A glutamate near the end of a helix is the most distinctive residue of this site, a negative charge met by three consecutive residues of the starting binder. The target is a UPF0033 domain-containing protein from Alphaproteobacteria, and the binder is a 121-residue nanobody (VHH). All structures here are computed, as is every judgment that a mutation helps, harms or preserves binding; nothing is measured.

Target sequence: MLGYPSKLDAEQLDLDLKGLKCPITILQTKKVLREMNVGELVKVQATDPATVRDFKLLCKTGGHKLLSSSDLDGVFTFVIKKGE

Starting nanobody: QVQLQESGGGLEQPGGSLRLSCATSGVSIIILSMGWYRQAPGKQRELVATFRYNGRPAYADFVEGRFTISRDNAKNTVYLQMNGLRPEDTAVYYCHAEVVDLRTQELYNYWGQGTQVTVSS

A model of the two together, with the target as the first chain:
Amino acid sequence: MLGYPSKLDAEQLDLDLKGLKCPITILQTKKVLREMNVGELVKVQATDPATVRDFKLLCKTGGHKLLSSSDLDGVFTFVIKKGE
Amino acid sequence: QVQLQESGGGLEQPGGSLRLSCATSGVSIIILSMGWYRQAPGKQRELVATFRYNGRPAYADFVEGRFTISRDNAKNTVYLQMNGLRPEDTAVYYCHAEVVDLRTQELYNYWGQGTQVTVSS
């Protein structure tokens, strides 16, 4: 039996942080972003309300672009483009 | 309580194949990373294959394309497909995971008990 690595496709990663709280949410997102190529996208889902402010600050200070931010029934969804 | 359960080790001939599995059990947990390590007698534990934080697989140089890491996220299980086995692959293979307990929001590193892989010379 041969297995292949799990797919990461379409230049968009999915990162599920639902249930996690600060500071783990921001630390894990930083680790993921550090390993991404410039211009790649990550969609992040979270439930900690602090992520709204924290991810905005992370993108500003880290040179990433926060392309969208939404809230649906307490699940926050962010789309971040890896910057320099 | 979190436990990592390795399985799939055994005795093989050179050129043979084995598939290792590592299942994570526990409630109210999030797994942040998983990977495979090995330790041969008299040697230090060394990385074999891992999912990096961006989800892409990474392999030690000695793997030389022979092993493939894969996962089933629904089962919290990671696999290592080992092909082209050599006597120097003989070792105890360990699963490692970084896990968050959602009740405490604490990050822990867990190791499995290990599964023996033996490749006859």
């Amino acid at each position: 039996m041969l297995g292949y690595p799990s797919k990461l496709d379409a230049e968009q990663l999915d990162l599920d942080l639902k249930g996690l709280k600060c500071p783990i949410t921001i630390l894990q997102t930083k680790k993921v972003l550090r390993e991404m190529n410039v211009g790649e996208l990550v969609k992040v889902q979270a439930t900690d309300p602090a992520t709204v402010r924290d991810f905005k600050l992370l993108c500003k200070t880290g040179g990433h672009k926060l392309l969208s931010s939404s809230d649906l029934d307490g699940v926050f969804t962010f789309v971040i483009k890896k910057g320099e | 309580q979190v436990q990592l359960q390795e399985s799939g080790g055994g005795l093989e001939q050179p050129g043979g194949s084995l598939r290792l599995s590592c299942a994570t059990s526990g409630v109210s947990i999030i797994i942040l990373s998983m990977g495979w390590y090995r330790q041969a007698p008299g040697k230090q534990r060394e990385l074999v294959a891992t999912f990096r934080y961006n989800g892409r697989p990474a392999y030690a140089d000695f793997v030389e394309g022979r092993f493939t890491i894969s996962r089933d996220n629904a089962k919290n299980t990671v696999y290592l497909q080992m092909n082209g086995l050599r006597p120097e692959d003989t070792a105890v293979y360990y699963c490692h995971a970084e896990v968050v307990d959602l009740r405490t929001q604490e990050l822990y590193n867990y190791w499995g008990q290990g599964t023996q892989v033996t490749v006859s010379s």

Numbering is sequential along each chain rather than by an antibody scheme. The glutamate is target Glu35, contacted by Arg52, Tyr53 and Asn54 of the binder's CDR2. CDR1 touches target Leu20 and Gln28, while CDR3 lies against the target's Gly19–Lys21 loop and Ile24. Each variant is made from, and compared with, the current lead, which is initially the starting nanobody.

Arg52Met replaces the CDR2 arginine that packs against target Glu35 and forms a salt bridge with it. The variant looks like a far worse binder than the current lead in the prediction, and it has no reliable pose. Methionine keeps a long, flexible chain but has no charge, so the missing salt bridge is a plausible cause.

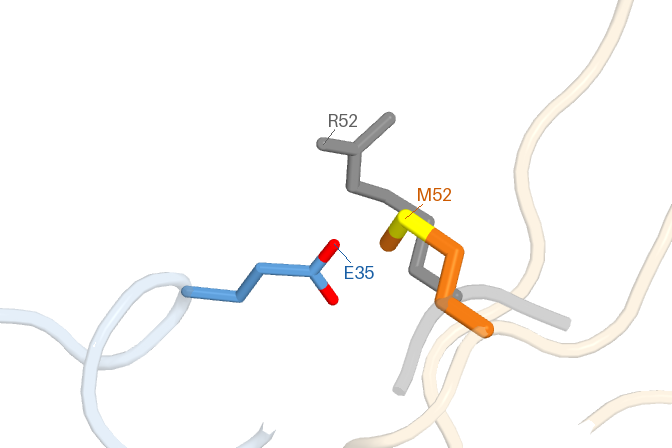
Arg52Met overlaid on the earlier pose beside target Glu35, with the old side chain gray, the new one orange and target residues blue. Only one of the repeated predictions is pictured each time, with dashes for its possible hydrogen bonds; only those that persist from model to model count as bonds in the text.

Leu102Tyr changes a CDR3 leucine resting on target Gly19 and Leu20. Its predicted binding outlook is negative. Tyrosine only grazes those two residues, and a new salt bridge from binder Glu98 to target Lys31 does not compensate. The flat ring probably fits this loop less snugly than a branched aliphatic chain.

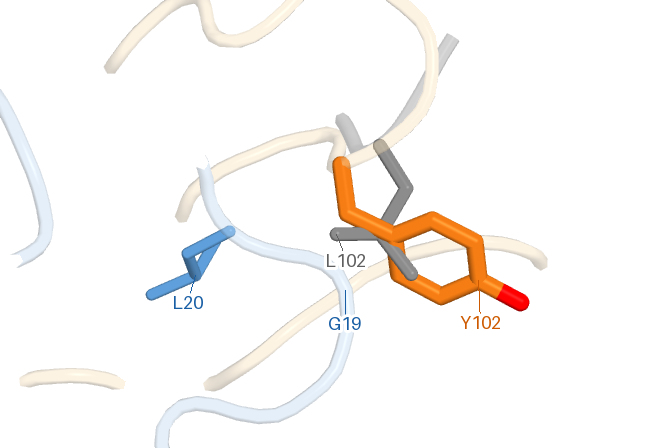
Leu102Tyr with target Gly19 and Leu20.

Ile30Glu/Arg52His alters the CDR1 isoleucine that packs on target Leu20, along with the arginine paired with target Glu35. Predicted affinity sinks far below that of the current lead, and no dependable pose emerges. Glutamate brings charge to a hydrophobic contact, and histidine is short and mostly neutral. Either could hurt, though the methionine variant suggests that losing the arginine may be enough.

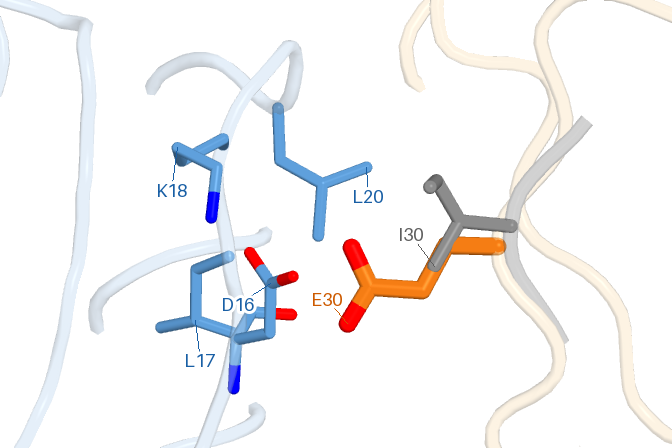
Ile30Glu overlaid on the earlier pose, with target Asp16, Leu17, Lys18 and Leu20.

Gly55Val/Gln105Trp changes a CDR2 glycine with no steady contact and a CDR3 glutamine that packs on target Leu20 and Lys21 and hydrogen-bonds to the backbone of target Gly19 and Lys21. Introduced into the current lead, the pair produces a large loss in predicted binding and leaves the pose uncertain. Tryptophan cannot reproduce the amide's bonding pattern, and valine may strain a glycine turn; their effects cannot be separated.

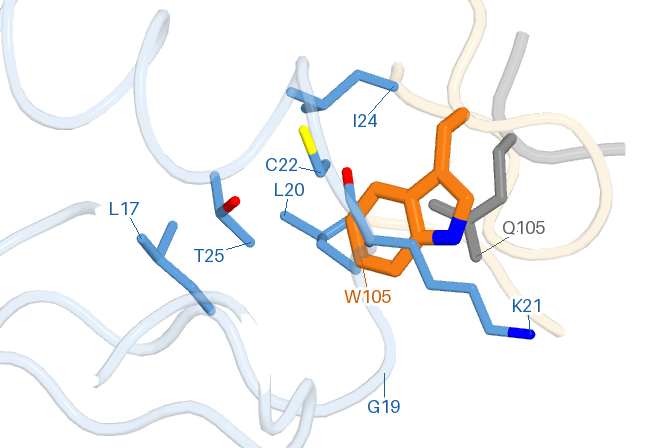
Gln105Trp overlaid on the earlier pose, with target residues including Gly19, Leu20, Lys21 and Ile24.

Pro57Thr replaces a CDR2 proline that makes no lasting contact with the target. The modelled variant looks like a much poorer binder than the current lead and has no trustworthy pose. Contacts do not explain this, although proline's rigidity may help shape the loop.

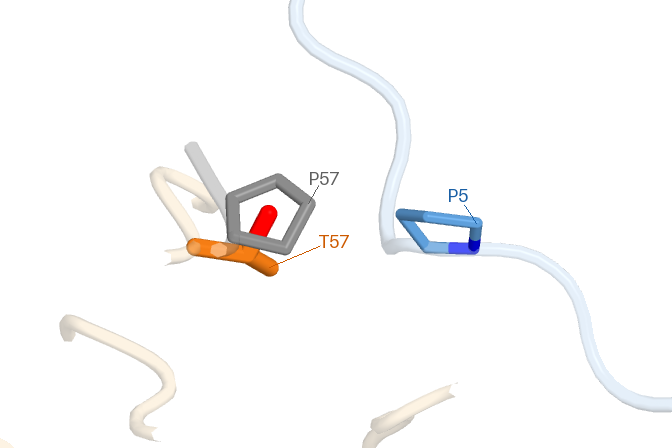
Pro57Thr overlaid on the earlier pose, near target Pro5.

Phe51Ile changes another CDR2 residue without a steady target contact. The computed binding outlook is strongly negative, with no settled pose. Again the contacts offer no explanation; the phenyl ring may support the neighboring binder residues that meet target Glu35.

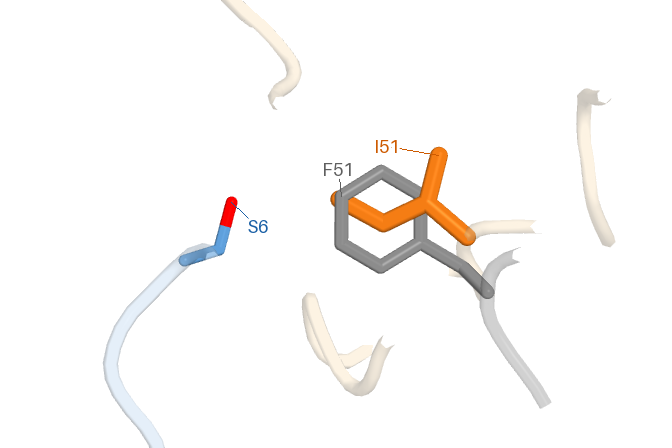
Phe51Ile overlaid on the earlier pose, near target Ser6.

Val100Ile adds one carbon to the CDR3 valine that packs on target Leu20 and Ile24. Affinity is predicted to fall well below the current lead's, and the complex cannot be placed with confidence. Since the chemistry hardly changes, this hydrophobic contact seems to demand a close match in size.

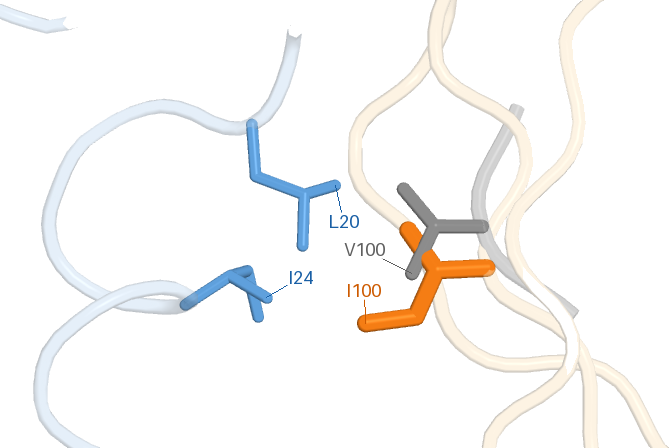
Val100Ile with target Leu20 and Ile24.

Arg56Tyr/Glu98Ala replaces a CDR2 arginine salt-bridged to target Glu40 and a CDR3 glutamate that brushes target Lys31. In the current lead, these mutations produce a steep loss in computed binding, with no convincing pose. Both remove a charge complementary to the nearby target residue, which may be the reason, but neither is tested alone.

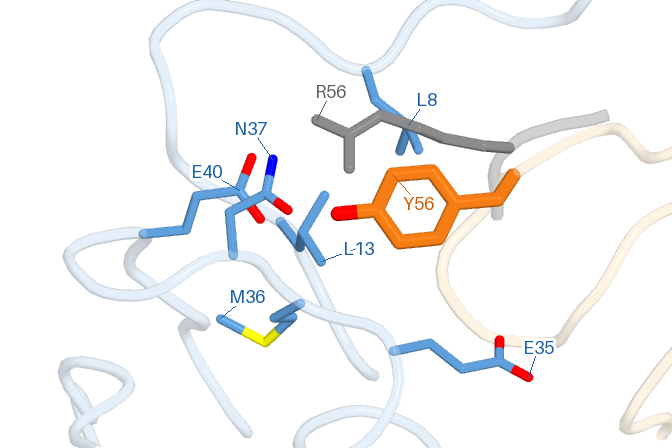
Arg56Tyr overlaid on the earlier pose, with target residues including Glu35, Asn37 and Glu40.

Ile30Tyr puts an aromatic ring in place of the CDR1 isoleucine on target Leu20. The variant looks like a better binder in the prediction and becomes the current lead. Tyrosine keeps the Leu20 contact, adds packing on target Met1, Gly3 and Asp16, and hydrogen-bonds to the Asp16 backbone. Binder Ser33 now packs on target Tyr4, and binder Met34 packs on target Leu2 and bonds through its backbone to Tyr4. Binder Leu32 loses its backbone bond to target Gln28, and binder Leu102 its packing on target Leu20. The long ring with its polar tip probably helps draw the target's N-terminal segment into the interface.

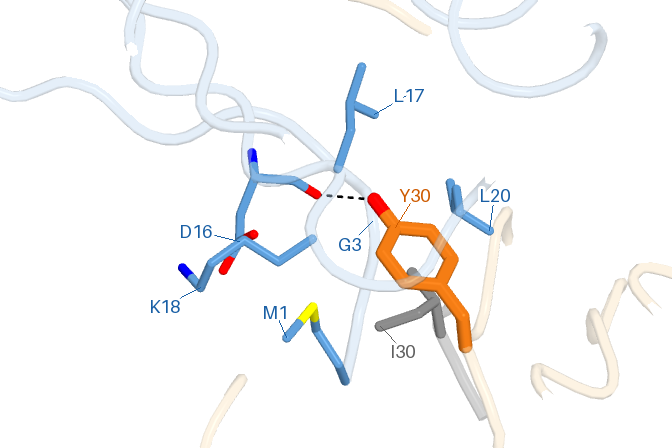
Ile30Tyr with target Met1, Gly3, Asp16, Leu17, Lys18 and Leu20.

Ile31Leu/Leu32Phe changes two CDR1 residues. Binder Ile31 packs on target Leu2 and makes backbone-to-backbone bonds with target Met1 and Gly3, while binder Leu32 packs on target Ile24 and Gln28. The predicted binding outlook is sharply negative. Leucine preserves the contacts at 31, and phenylalanine adds target Leu20. Binder Leu102 regains that same residue, but binder Val100 loses target Ile24. The ring may crowd the patch, although the change at 31 could also contribute.

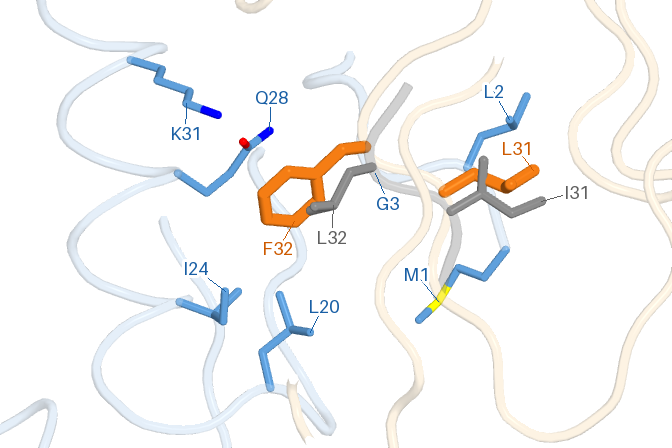
Ile31Leu/Leu32Phe with target residues including Leu2, Leu20, Ile24 and Gln28.

Tyr30Thr/Ile31Trp replaces the tyrosine spanning target Met1, Gly3, Asp16 and Leu20, and the isoleucine lying along the target's first three residues. Expected affinity drops far below that of the current lead, with no reliable pose. Threonine is probably too short to span that surface, and tryptophan may disturb the backbone pairing; either could be responsible.

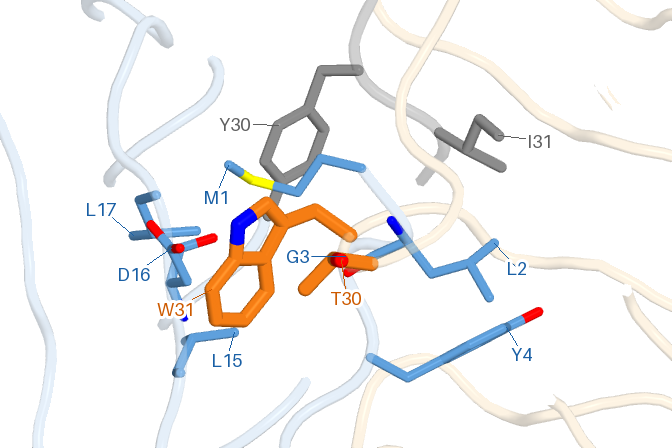
Tyr30Thr/Ile31Trp overlaid on the earlier pose, with target residues including Met1, Leu2, Gly3 and Asp16.

Leu32Tyr changes only the CDR1 leucine against target Ile24 and Gln28. Introduced into the current lead, it produces a loss in predicted binding. Tyrosine packs on target Gln28 and hydrogen-bonds to it and to target Lys31, but no longer packs on Ile24. Together with the phenylalanine variant, this suggests that a ring fits poorly here even when it adds contacts.

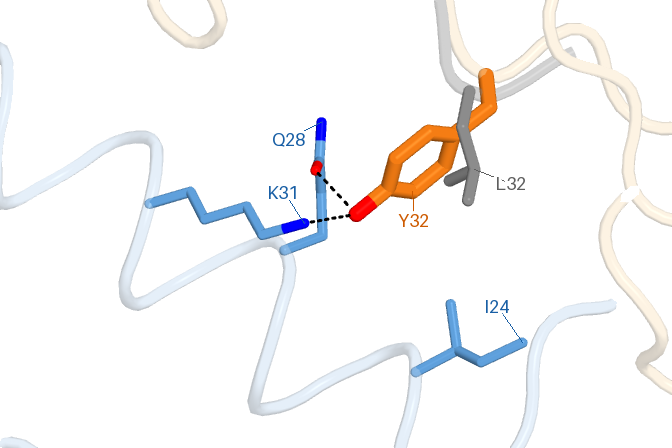
Leu32Tyr with target Ile24, Gln28 and Lys31.

Phe51Tyr/Arg52Val changes the phenylalanine, which in the current lead packs on target Tyr4, and the arginine, which now only skims target Tyr4 and Glu35. The variant looks like a far weaker binder in the model, and its pose shifts. Tyrosine has no steady contact, and valine merely brushes the target helix. Binder Tyr30 loses target Gly3, and binder Ile31 loses its bond to target Met1 and its packing on Leu2. A backbone bond from binder Leu32 to target Gln28 and a salt bridge from binder Glu98 to target Lys31 appear instead. The loosened hold on the N-terminus may explain the result, but cannot be assigned to one mutation.

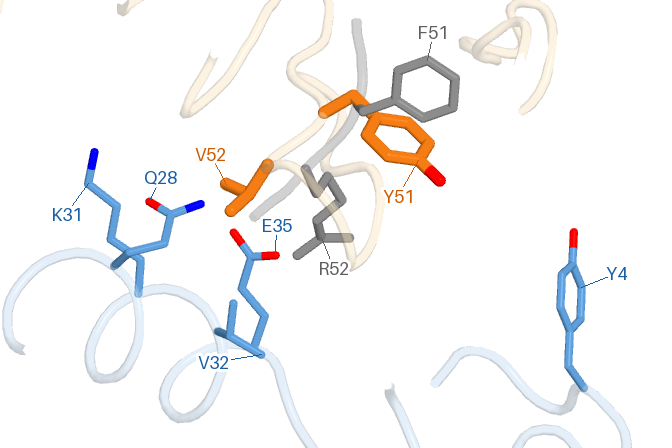
Phe51Tyr/Arg52Val with target Tyr4, Gln28, Lys31, Val32 and Glu35.

Thr50Val/Gly55Gln alters two CDR2 residues that lightly touch target Tyr4, with the glycine also grazing target Pro5. The modelled binding outlook is very unfavorable, and no clear pose results. Such faint contacts explain little. Both variants that replace Gly55 fare badly, consistent with a need for glycine's flexibility, but each carries a second mutation.

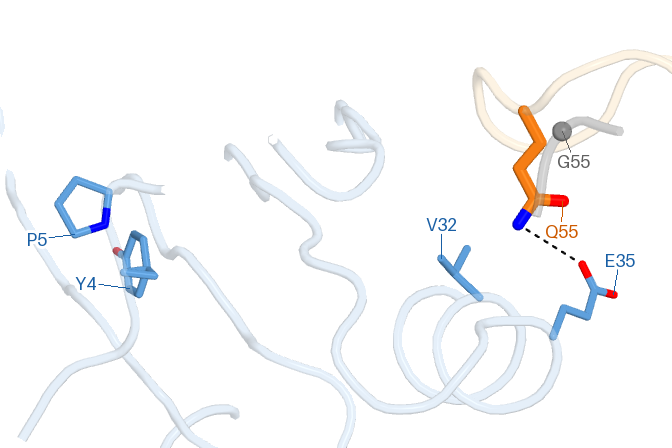
Gly55Gln with target Tyr4, Pro5, Val32 and Glu35.

Val100Gly removes the CDR3 side chain that sits on target Leu20 and Ile24. Computed affinity sinks far below the current lead's. The nanobody adopts a different pose, in which the glycine just grazes target Leu27. With both a larger and a smaller residue disfavored, valine appears to be a closely fitted anchor.

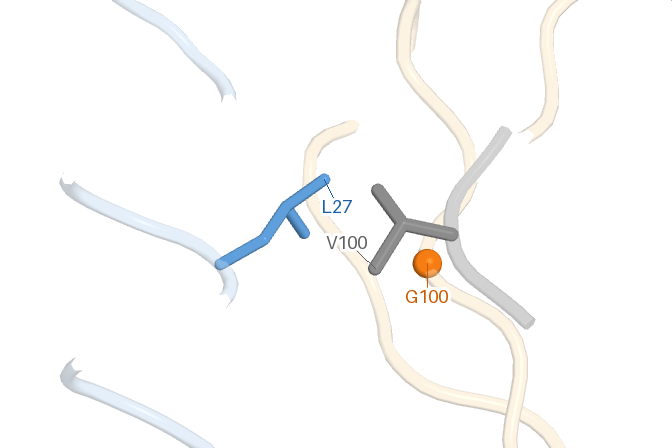
Val100Gly near target Leu27, with the previous binder overlaid on the new pose.

Phe51Met/Gln105Tyr replaces the ring on target Tyr4 and the glutamine bonded to the backbone of target Gly19 and Lys21. Placed in the current lead, the pair produces a large predicted loss of binding and no dependable pose. Methionine gives up aromatic packing, and tyrosine lacks the amide's paired donor and acceptor, so either change might account for it.

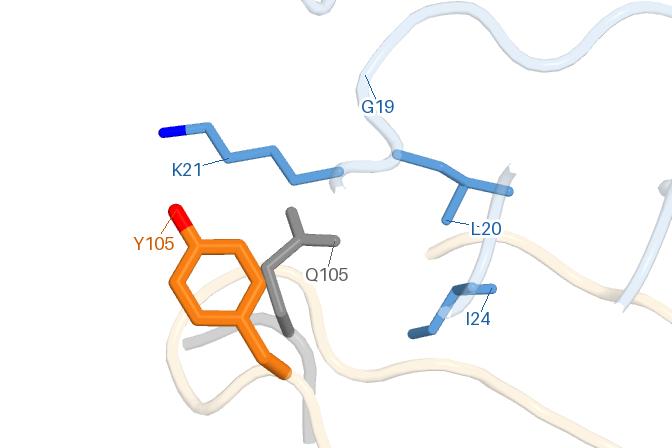
Gln105Tyr overlaid on the earlier pose, with target Gly19, Leu20, Lys21 and Ile24.

Phe51Trp enlarges the CDR2 ring that packs on target Tyr4. The variant is predicted to be a much worse binder than the current lead, and its pose is unresolved. Aromatic character alone is evidently insufficient. Because isoleucine is disfavored even before the Tyr4 contact forms, phenylalanine's shape may matter to the nanobody's own structure.

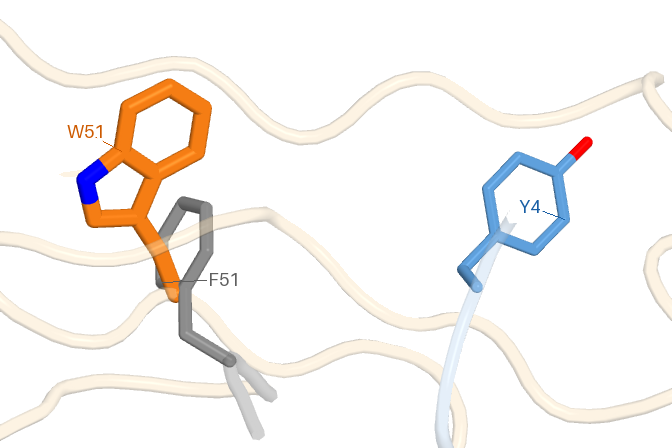
Phe51Trp overlaid on the earlier pose, with target Tyr4.

Leu32Ile/Asn54Ser changes the leucine on target Ile24 and Gln28, and the asparagine that packs on target Glu35, bonds to its backbone and also bonds to it through its own backbone. The predicted binding outlook is positive, and this variant becomes the current lead. Isoleucine packs on Gln28 alone, while serine keeps the bond from its own backbone and adds a side-chain bond to Glu35. Binder Arg56 and Asn73 gain bonds to the backbones of target Glu35 and Tyr4, respectively, and binder Leu102 again packs on target Leu20. A small hydroxyl suits a carboxylate, and isoleucine stays compact, but the gain belongs to the pair.

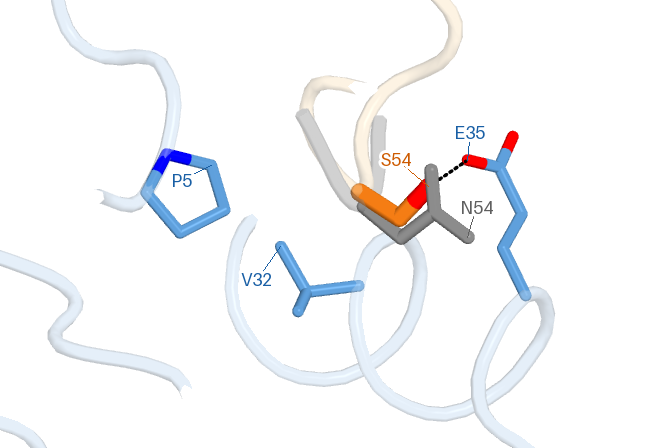
Asn54Ser with target Pro5, Val32 and Glu35.

The best design overall is Ile30Tyr/Leu32Ile/Asn54Ser. It is predicted to bind far better than the starting nanobody, and its interface is modelled with confidence.

Final nanobody: QVQLQESGGGLEQPGGSLRLSCATSGVSIYIISMGWYRQAPGKQRELVATFRYSGRPAYADFVEGRFTISRDNAKNTVYLQMNGLRPEDTAVYYCHAEVVDLRTQELYNYWGQGTQVTVSS

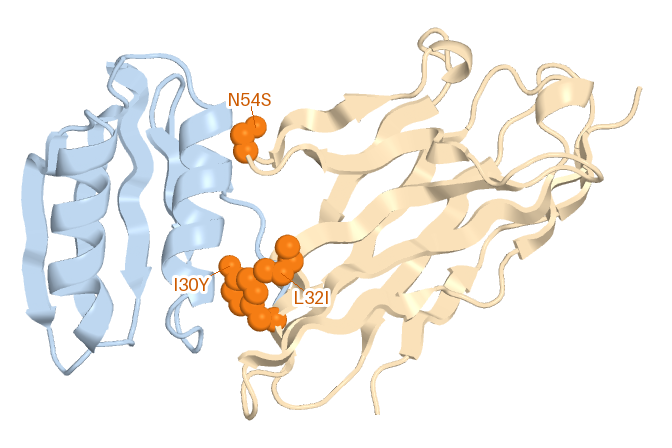
The final complex, with the target pale blue, the binder pale orange and the side chains that differ from the start as orange spheres.

The predictions favor a binder that holds three parts of this target. The first is the N-terminal segment, Met1 to Pro5, which pairs with the backbone of binder Ile29 and Ile31 and also meets binder Met34, Phe51 and framework residues Arg71, Asn73 and Asn76. Tyrosine is favored at binder position 30, where it links this segment to target Asp16 and Leu20.

The second is the helix bearing target Gln28 and Glu35. It favors a compact aliphatic residue at binder position 32 and polar partners for Glu35, supplied by the backbone of binder Tyr53 and by Ser54 and Arg56. Binder Arg52 is worth keeping, since every variant replacing it fares badly, although the final model shows packing there rather than a salt bridge.

The third is the target's Gly19–Lys21 loop with Ile24, which favors the binder's closely fitted Val100 and Leu102 and the backbone-reading amide of Gln105. The predictions argue against rings at binder positions 32 and 102, against resizing Val100, and against replacing Phe51 or Pro57, which seem to matter beyond their direct contacts. The case for retaining Ile31, Gly55 and Gln105 is less certain, because each is changed only alongside another residue.